# A minibinder for a tryptophan-rich surface of dCTP deaminase

This site on dCTP deaminase from Methylobacterium asks a binder to cover exposed tryptophan rings while accommodating the charged groups beside them. Tryptophan offers a broad nonpolar face and a hydrogen bond donor, whereas a charged group is costly to take out of water unless it finds a partner.

Target sequence: MAILPAQTIRAIRPIYPFVERSVFEGRSYGLSSAGYDVRIAQDIWLWPFWGRLASTIEHFDIPTDVLARVCDKSSNARKFIMVQNTVAEPGWKGFLTLELTRFLPWPVKIKAGTPIAQIIFERLEEPTEQPYEGRYQNQAAGPQPAIPATLENVG

Starting minibinder, 65 residues: QSAVVRFAEAILEAGSFFLEKLSEEERREMVDQYVEDAGADLSPEEKEASRQRLMAIIRRLLAAQ

Folding the sequences together gives this model.
Amino acid sequence: MAILPAQTIRAIRPIYPFVERSVFEGRSYGLSSAGYDVRIAQDIWLWPFWGRLASTIEHFDIPTDVLARVCDKSSNARKFIMVQNTVAEPGWKGFLTLELTRFLPWPVKIKAGTPIAQIIFERLEEPTEQPYEGRYQNQAAGPQPAIPATLENVG
Amino acid sequence: QSAVVRFAEAILEAGSFFLEKLSEEERREMVDQYVEDAGADLSPEEKEASRQRLMAIIRRLLAAQ
Repeated sequence: MAILPAQTIRAIRPIYPFVERSVFEGRSYGLSSAGYDVRIAQDIWLWPFWGRLASTIEHFDIPTDVLARVCDKSSNARKFIMVQNTVAEPGWKGFLTLELTRFLPWPVKIKAGTPIAQIIFERLEEPTEQPYEGRYQNQAAGPQPAIPATLENVG
Repeated sequence: QSAVVRFAEAILEAGSFFLEKLSEEERREMVDQYVEDAGADLSPEEKEASRQRLMAIIRRLLAAQ
């Protein structure tokens, strides 16, 4: 079991467009030493405690032997902009929906293209025999609302 | 009046110092996005009334500074 390093992420290319380490307004994005920093696709305003859905510029194509975790970036967390740390399951494809919350008592704007979250990739012991086939498969660009679970679409 | 407007009014009153740093366009964008999100079940007419009320509150807070 291992967290995937930069060279492995580059080789499997689980994210499109794929860019090497880059900078947007003083914040890094793209490939890092052991992860990938994704960017928000929309201009949004976060109101205190209200939360808002957003989406990534990047499209994901997660191999069946890899699990991806959505993690906060420190630069955003220092402004009390929180990203829900959700999971992209093995075999999932789509644009990631971001669930953002603001914990200061005044609104903040986040510009489209802002590096918003870091993705950590972990290798499974072996490819899963139950790859993702759930309700968010092939999730379209733009923020997507929750879809009720059924036994046929769970995930 | 509506919970949508009351919540936003409380936030704006508590943190009004940042309003001066925004352009008028940014203030409108901020209010419009909030009303669309928080007022998703409001009619178009109710949304417009909420936007107008919140912009009036912003103007009052700015004038008081």

The target presents I44, W45, R52 and K109 on strands, and D43, W47, P48, F49, W50, P105, W106 and P107 on loops. The binder meets them with helix 1, helix 2 and the connecting loop. All structures and shifts in binding described here are computed from modelled interfaces, not measured. Each design is made from the best design so far and compared with it.

## Contacts around target W45, W47 and W106

In the design combining I11Y and Q33Y, the predicted bond with the target is weaker than in the starting design. Binder I11, on helix 1, fits against target W47, P48 and P107. Binder Q33, on helix 2, lies against target I44, W45 and R52, hydrogen bonding to R52 and the W45 backbone. The variant cannot be placed reliably on the target. Either tyrosine may be too bulky, but their effects cannot be separated, and neither is kept.

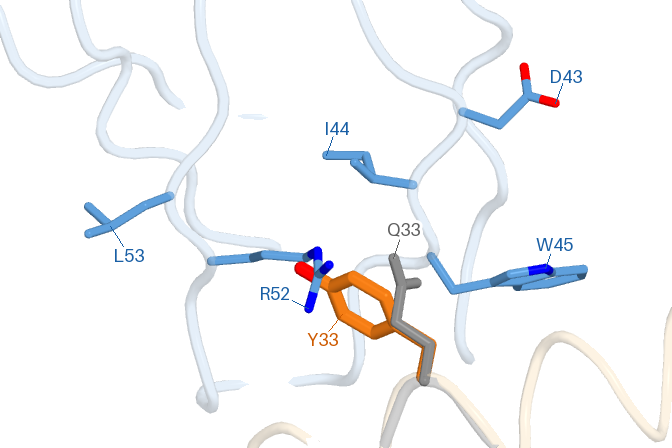
Q33Y, laid onto the earlier design's pose near target D43, I44, W45 and R52, with the old side chain gray, the new one orange and target residues blue. The close-ups each come from a single predicted structure, whose polar contacts are dashed; the text goes by what most predictions agree on, which may be fewer bonds.

The F18K change is predicted to hurt binding. Binder F18, on helix 1, covers target W106 and P107, and with lysine there the model finds no dependable binding position. A flexible, charged side chain is probably a poor substitute for a flat ring against tryptophan and proline, so F18 stays.

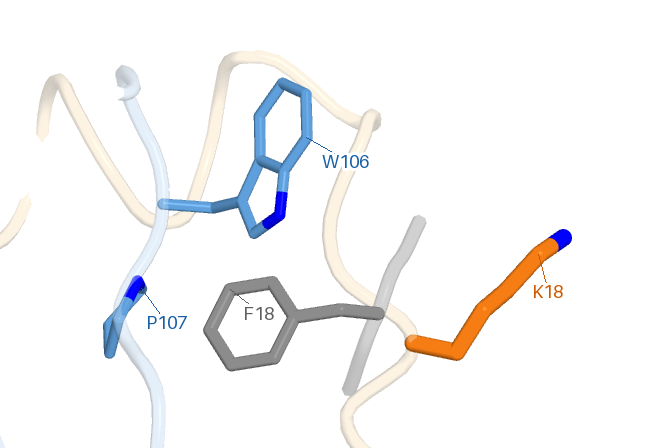
F18K beside target W106 and P107.

M30W likely makes the binder looser than the starting design. Binder M30, on helix 2, nestles among target W45, W47 and P107 and makes a backbone hydrogen bond to W47. How the variant docks is uncertain, but a rigid double ring plausibly cannot fit where methionine bends into place. The change is dropped.

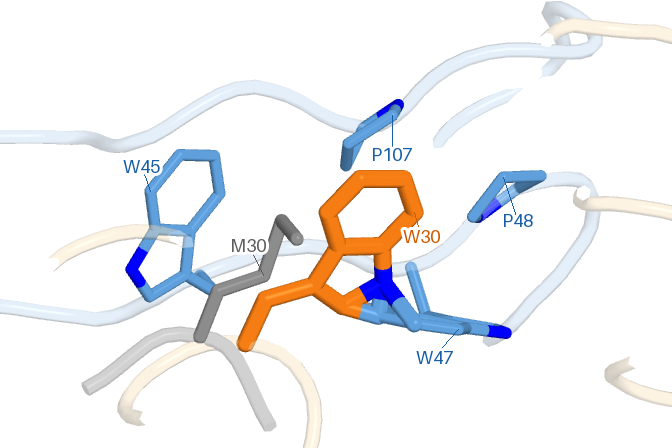
M30W among target W45, W47, P48 and P107.

With M30F, affinity for the target will probably decrease. Phenylalanine is smaller than tryptophan, yet it too yields no trustworthy arrangement of the complex. Both replacements are hydrophobic, which suggests that the space among target W45, W47 and P107 selects for shape and flexibility as well. The binder keeps M30.

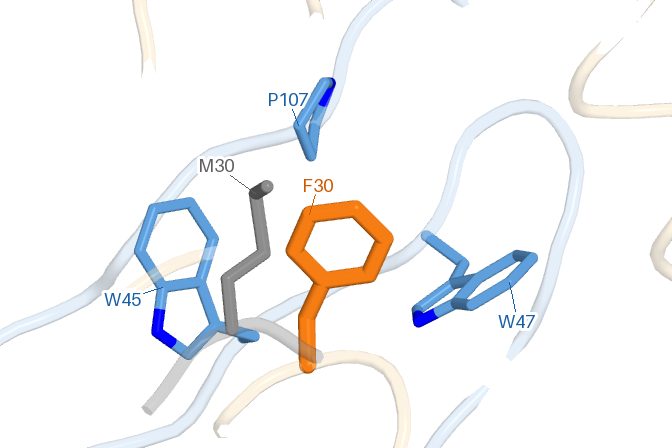
M30F among target W45, W47 and P107.

Modelling A8D suggests poorer binding to the target. The methyl group of binder A8, on helix 1, rests on target W47, while the aspartate variant has no well-defined placement. Pressing a carboxylate against that ring would likely strip away its water without supplying a countercharge, and the change is discarded.

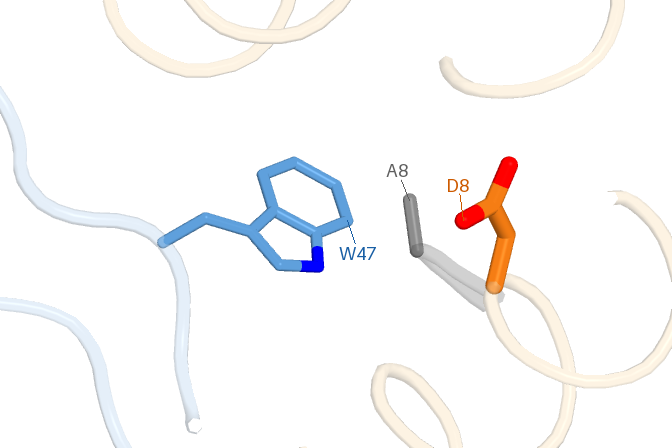
A8D next to target W47.

## The edge at target W50 and R52

In the Y34M design, the modelled bond with the target is about as strong as in the starting design. Binder Y34, on helix 2, leans on target W47. Methionine reaches both W47 and W50, while binder V4 gains contact with W50 and binder A38 loses it. This looks like an even trade of nonpolar contact, and Y34 is retained.

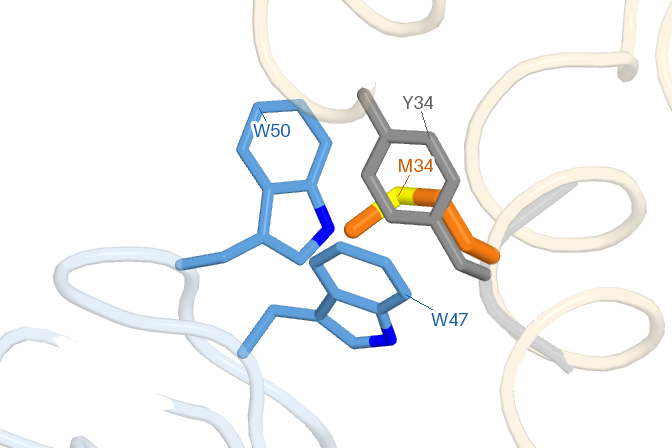
Y34M with target W47 and W50.

The D37Q change is computed to be neutral for binding. Binder D37, on helix 2, forms a salt bridge with target R52. Glutamine instead lies against target W50 and R52 and hydrogen bonds to the G51 backbone. Nearby, binder Q33 gains a hydrogen bond to the target D43 backbone and stops packing against R52. The new contacts may simply offset the lost ones, and the change is not adopted.

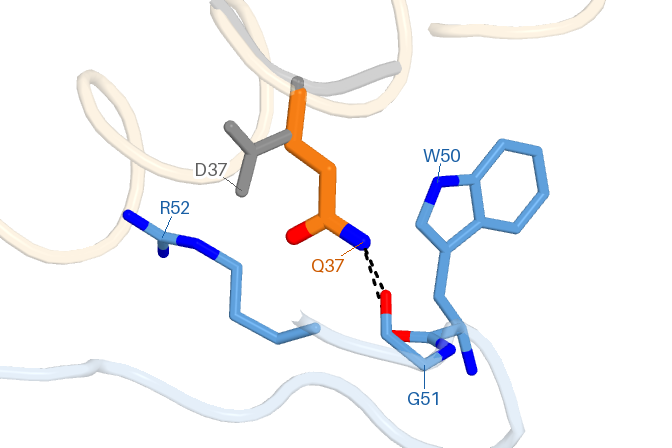
D37Q near target W50, G51 and R52.

F7R likely leaves the binder neither tighter nor looser. Binder F7, on helix 1, touches target W50, and arginine does the same, although binder I11 loses contact with target P107. Arginine's long chain and flat charged tip can both lie along an aromatic ring, which may explain the tolerance. The starting design remains the best design so far.

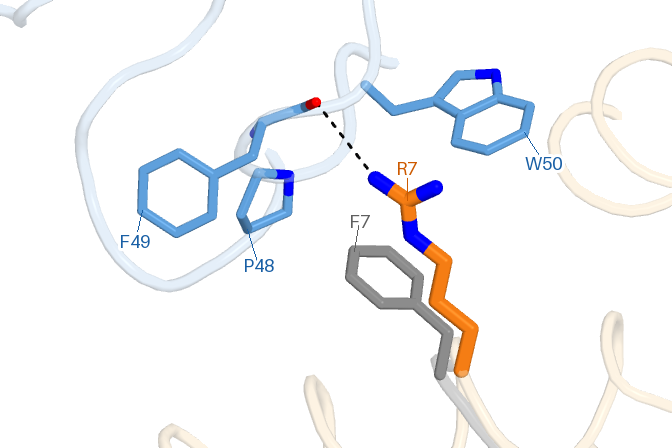
F7R beside target P48, F49 and W50.

With D37H, affinity for the target is expected to increase. Histidine gives up the salt bridge to target R52 and rests against that arginine instead. Binder Q33 again gains the hydrogen bond to the target D43 backbone and loses its packing with R52. Since D37Q causes the same rearrangement without benefit, the fit of the histidine ring against arginine is the likelier explanation. D37H is carried forward.

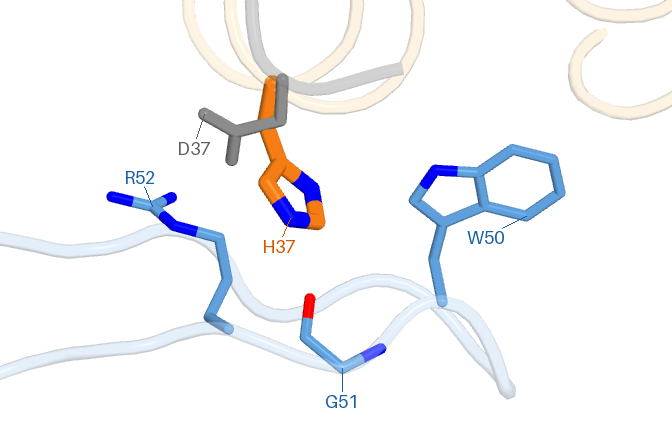
D37H near target W50, G51 and R52.

## The strand residues and their neighbouring loop

Modelling E29D together with A38F suggests poorer binding than in the best design so far. In that design, binder E29 on helix 2 forms a salt bridge with target K109 and both touches and hydrogen bonds to W45, though it sits near the like charge of target D43. The shorter aspartate keeps only the hydrogen bond. At binder position 38, also on helix 2, phenylalanine contacts target W50 just as alanine does. Lost reach at 29 is a plausible cause, but bulk at 38 could contribute. Neither change is kept.

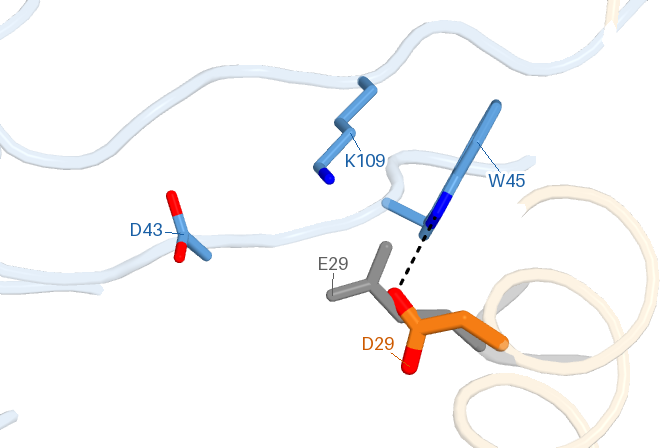
E29D with target D43, W45 and K109.

In the Q33D design, the predicted bond with the target is stronger than in the best design so far. Aspartate stays against target I44 and W45 and turns the hydrogen bond with R52 into a salt bridge, while glutamine's hydrogen bonds to the D43 and W45 backbone disappear in this model. On helix 1, binder V4 now reaches target W50 and binder F7 reaches target F49. The gain may come from giving R52 back the acidic partner it lost with D37H. Q33D is carried forward.

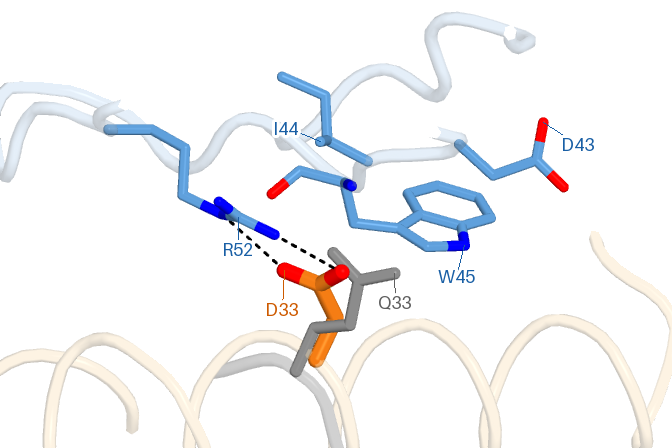
Q33D beside target D43, I44, W45 and R52.

The H37Q change is expected to hurt binding. With D33 in place, binder H37 both rests against target R52 and hydrogen bonds to it. Glutamine keeps only the packing, and the contacts of binder V4 with target W50 and binder F7 with target F49 are lost. This supports the idea that histidine contributes something of its own beyond removing a negative charge, and H37 stays.

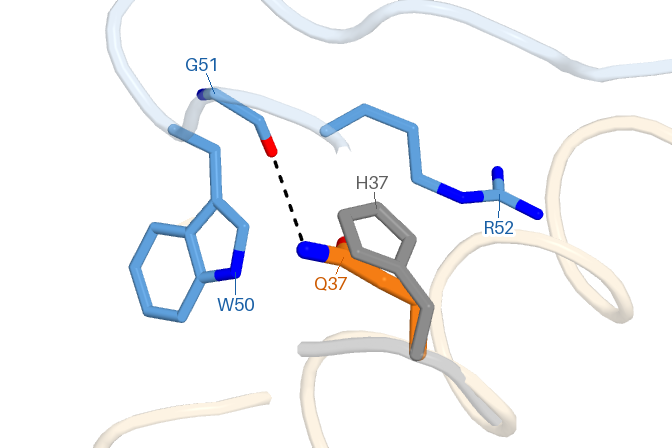
H37Q near target W50, G51 and R52.

L12F with A38W likely makes a far looser binder than the best design so far. Binder position 12, on helix 1, still touches target W47, and position 38 still touches target W50. The losses lie elsewhere: binder V4 and Y34 come away from W50, and binder M30 loses its backbone hydrogen bond to W47. The larger rings may prop the helices away from the target loop, though neither change can be blamed alone. Both are dropped.

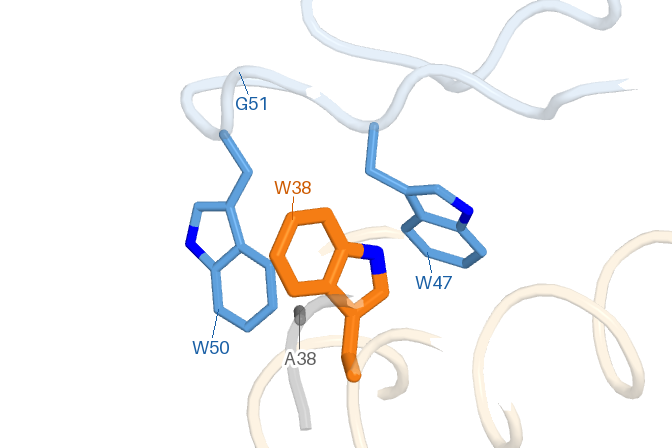
A38W with target W47, W50 and G51.

With D33Y, affinity for the target will probably decrease. Tyrosine leaves target I44 and W45 and forfeits the salt bridge, lying instead against target W47, W50 and R52 with a hydrogen bond to the G51 backbone. The whole binder shifts. Its E29, Y34 and H37 gain contacts with target W47, the P48 backbone and W50, respectively, while its V4, F7 and A8 lose theirs with target W50, F49 and W47. The new helix 2 contacts apparently do not repay the lost charge pair and helix 1 packing, so D33 stays.

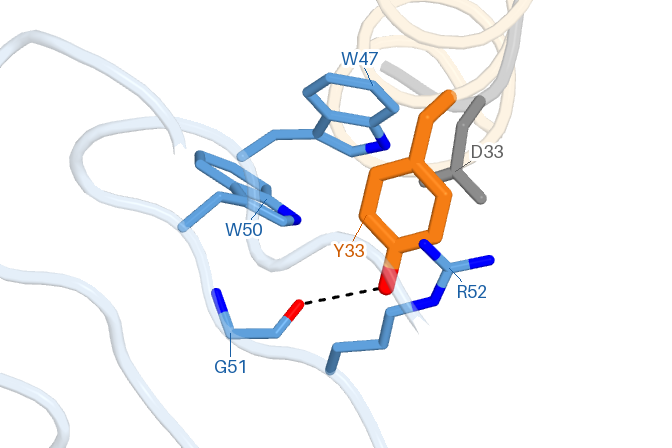
D33Y, with the old binder laid onto the new pose, near target W47, W50, G51 and R52.

## The binder's outer surface and nonpolar contact face

Modelling S16R together with S50T suggests better binding to the target. Binder position 16 is on helix 1 and position 50 on helix 3, and neither makes a lasting contact with the target before or after. The contacts do not explain the result, and neither change is tested alone. Both are carried forward.

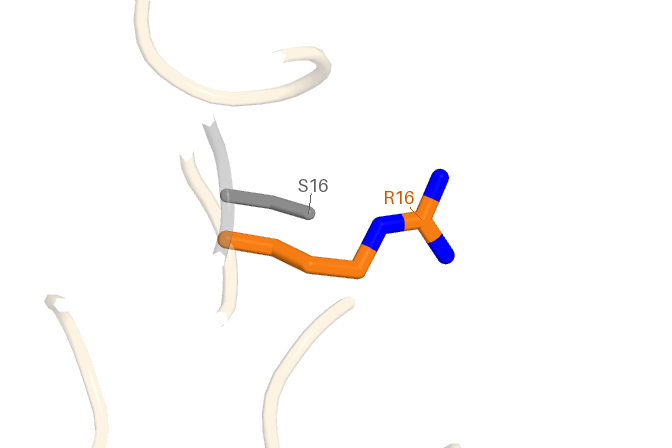
S16R, with no target residue close enough to be drawn.

In the design combining F18K and M30Y, the computed bond with the target is far weaker than in the best design so far. The changes replace the binder's ring against target W106 and P107 and its methionine among target W45, W47 and P107, and no credible docked arrangement emerges. The result agrees with the earlier designs carrying lysine at 18 or a ring at 30, although the share of each change is unknown. Neither is kept.

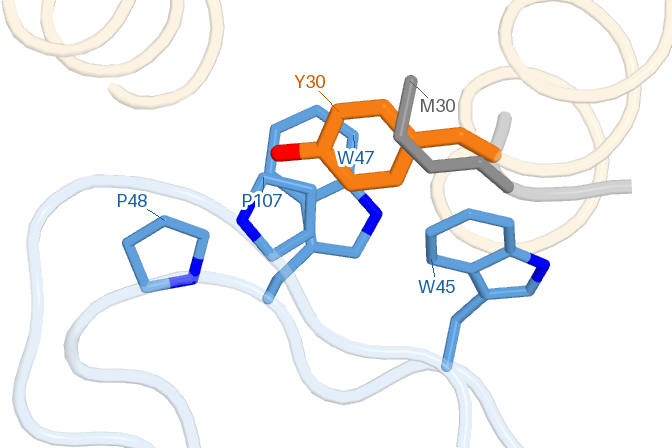
M30Y among target W45, W47, P48 and P107.

The R60K change is predicted to be neutral for binding. Binder position 60 lies on helix 3, where neither side chain consistently reaches the target. Exchanging one positive residue for another there presumably alters little, and R60 is retained.

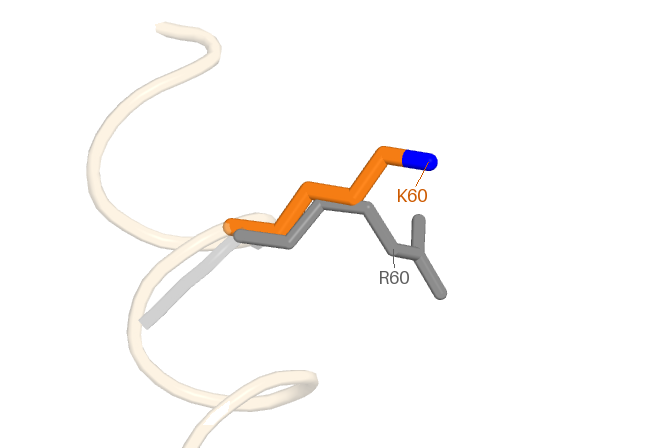
R60K, with no target residue near enough to show.

## The interface as a whole

The best design overall carries S16R, Q33D, D37H and S50T. It is predicted to bind far better than the starting design, and its interface is modelled with confidence.

Final sequence: QSAVVRFAEAILEAGRFFLEKLSEEERREMVDDYVEHAGADLSPEEKEATRQRLMAIIRRLLAAQ

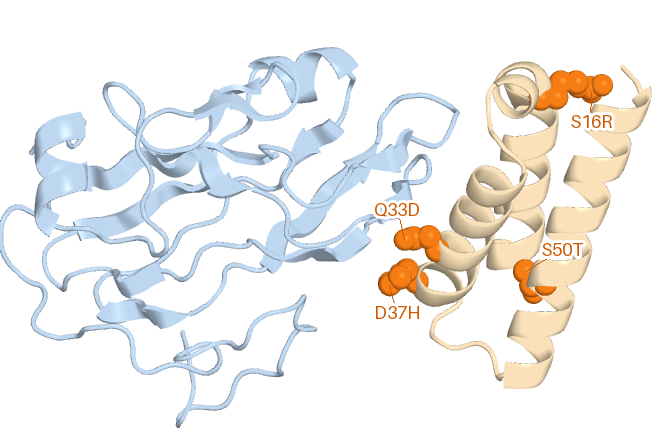
The whole final complex, with the target pale blue, the binder pale orange and the side chains that differ from the start as orange spheres.

The predictions favor a closely fitted nonpolar face. At its centre is flexible binder M30, among target W45, W47 and P107. Binder A8, I11 and L12 supply small or aliphatic side chains against target W47, and binder F17 and F18 lay rings on target W106. Binder L22 and E26 border target W45, although they, like F17, are never varied. There appears to be more freedom near target W50, where binder position 7 tolerates arginine and position 34 tolerates methionine.

Along the strands, the predictions favor a short acid at binder position 33 and histidine at 37. In the final model, D33 forms a salt bridge with target R52 and a hydrogen bond to the W45 backbone, while H37 lies against R52 and hydrogen bonds to it. Glutamate at binder position 29 has the length to pair with target K109.

The changes to avoid in the binder, as far as these predictions go, are aromatic rings at 30, tyrosine at 33, aspartate at 8 and lysine at 18. Larger rings at 11, 12 and 38 and a shorter acid at 29 also deserve caution, though that evidence comes only from paired changes.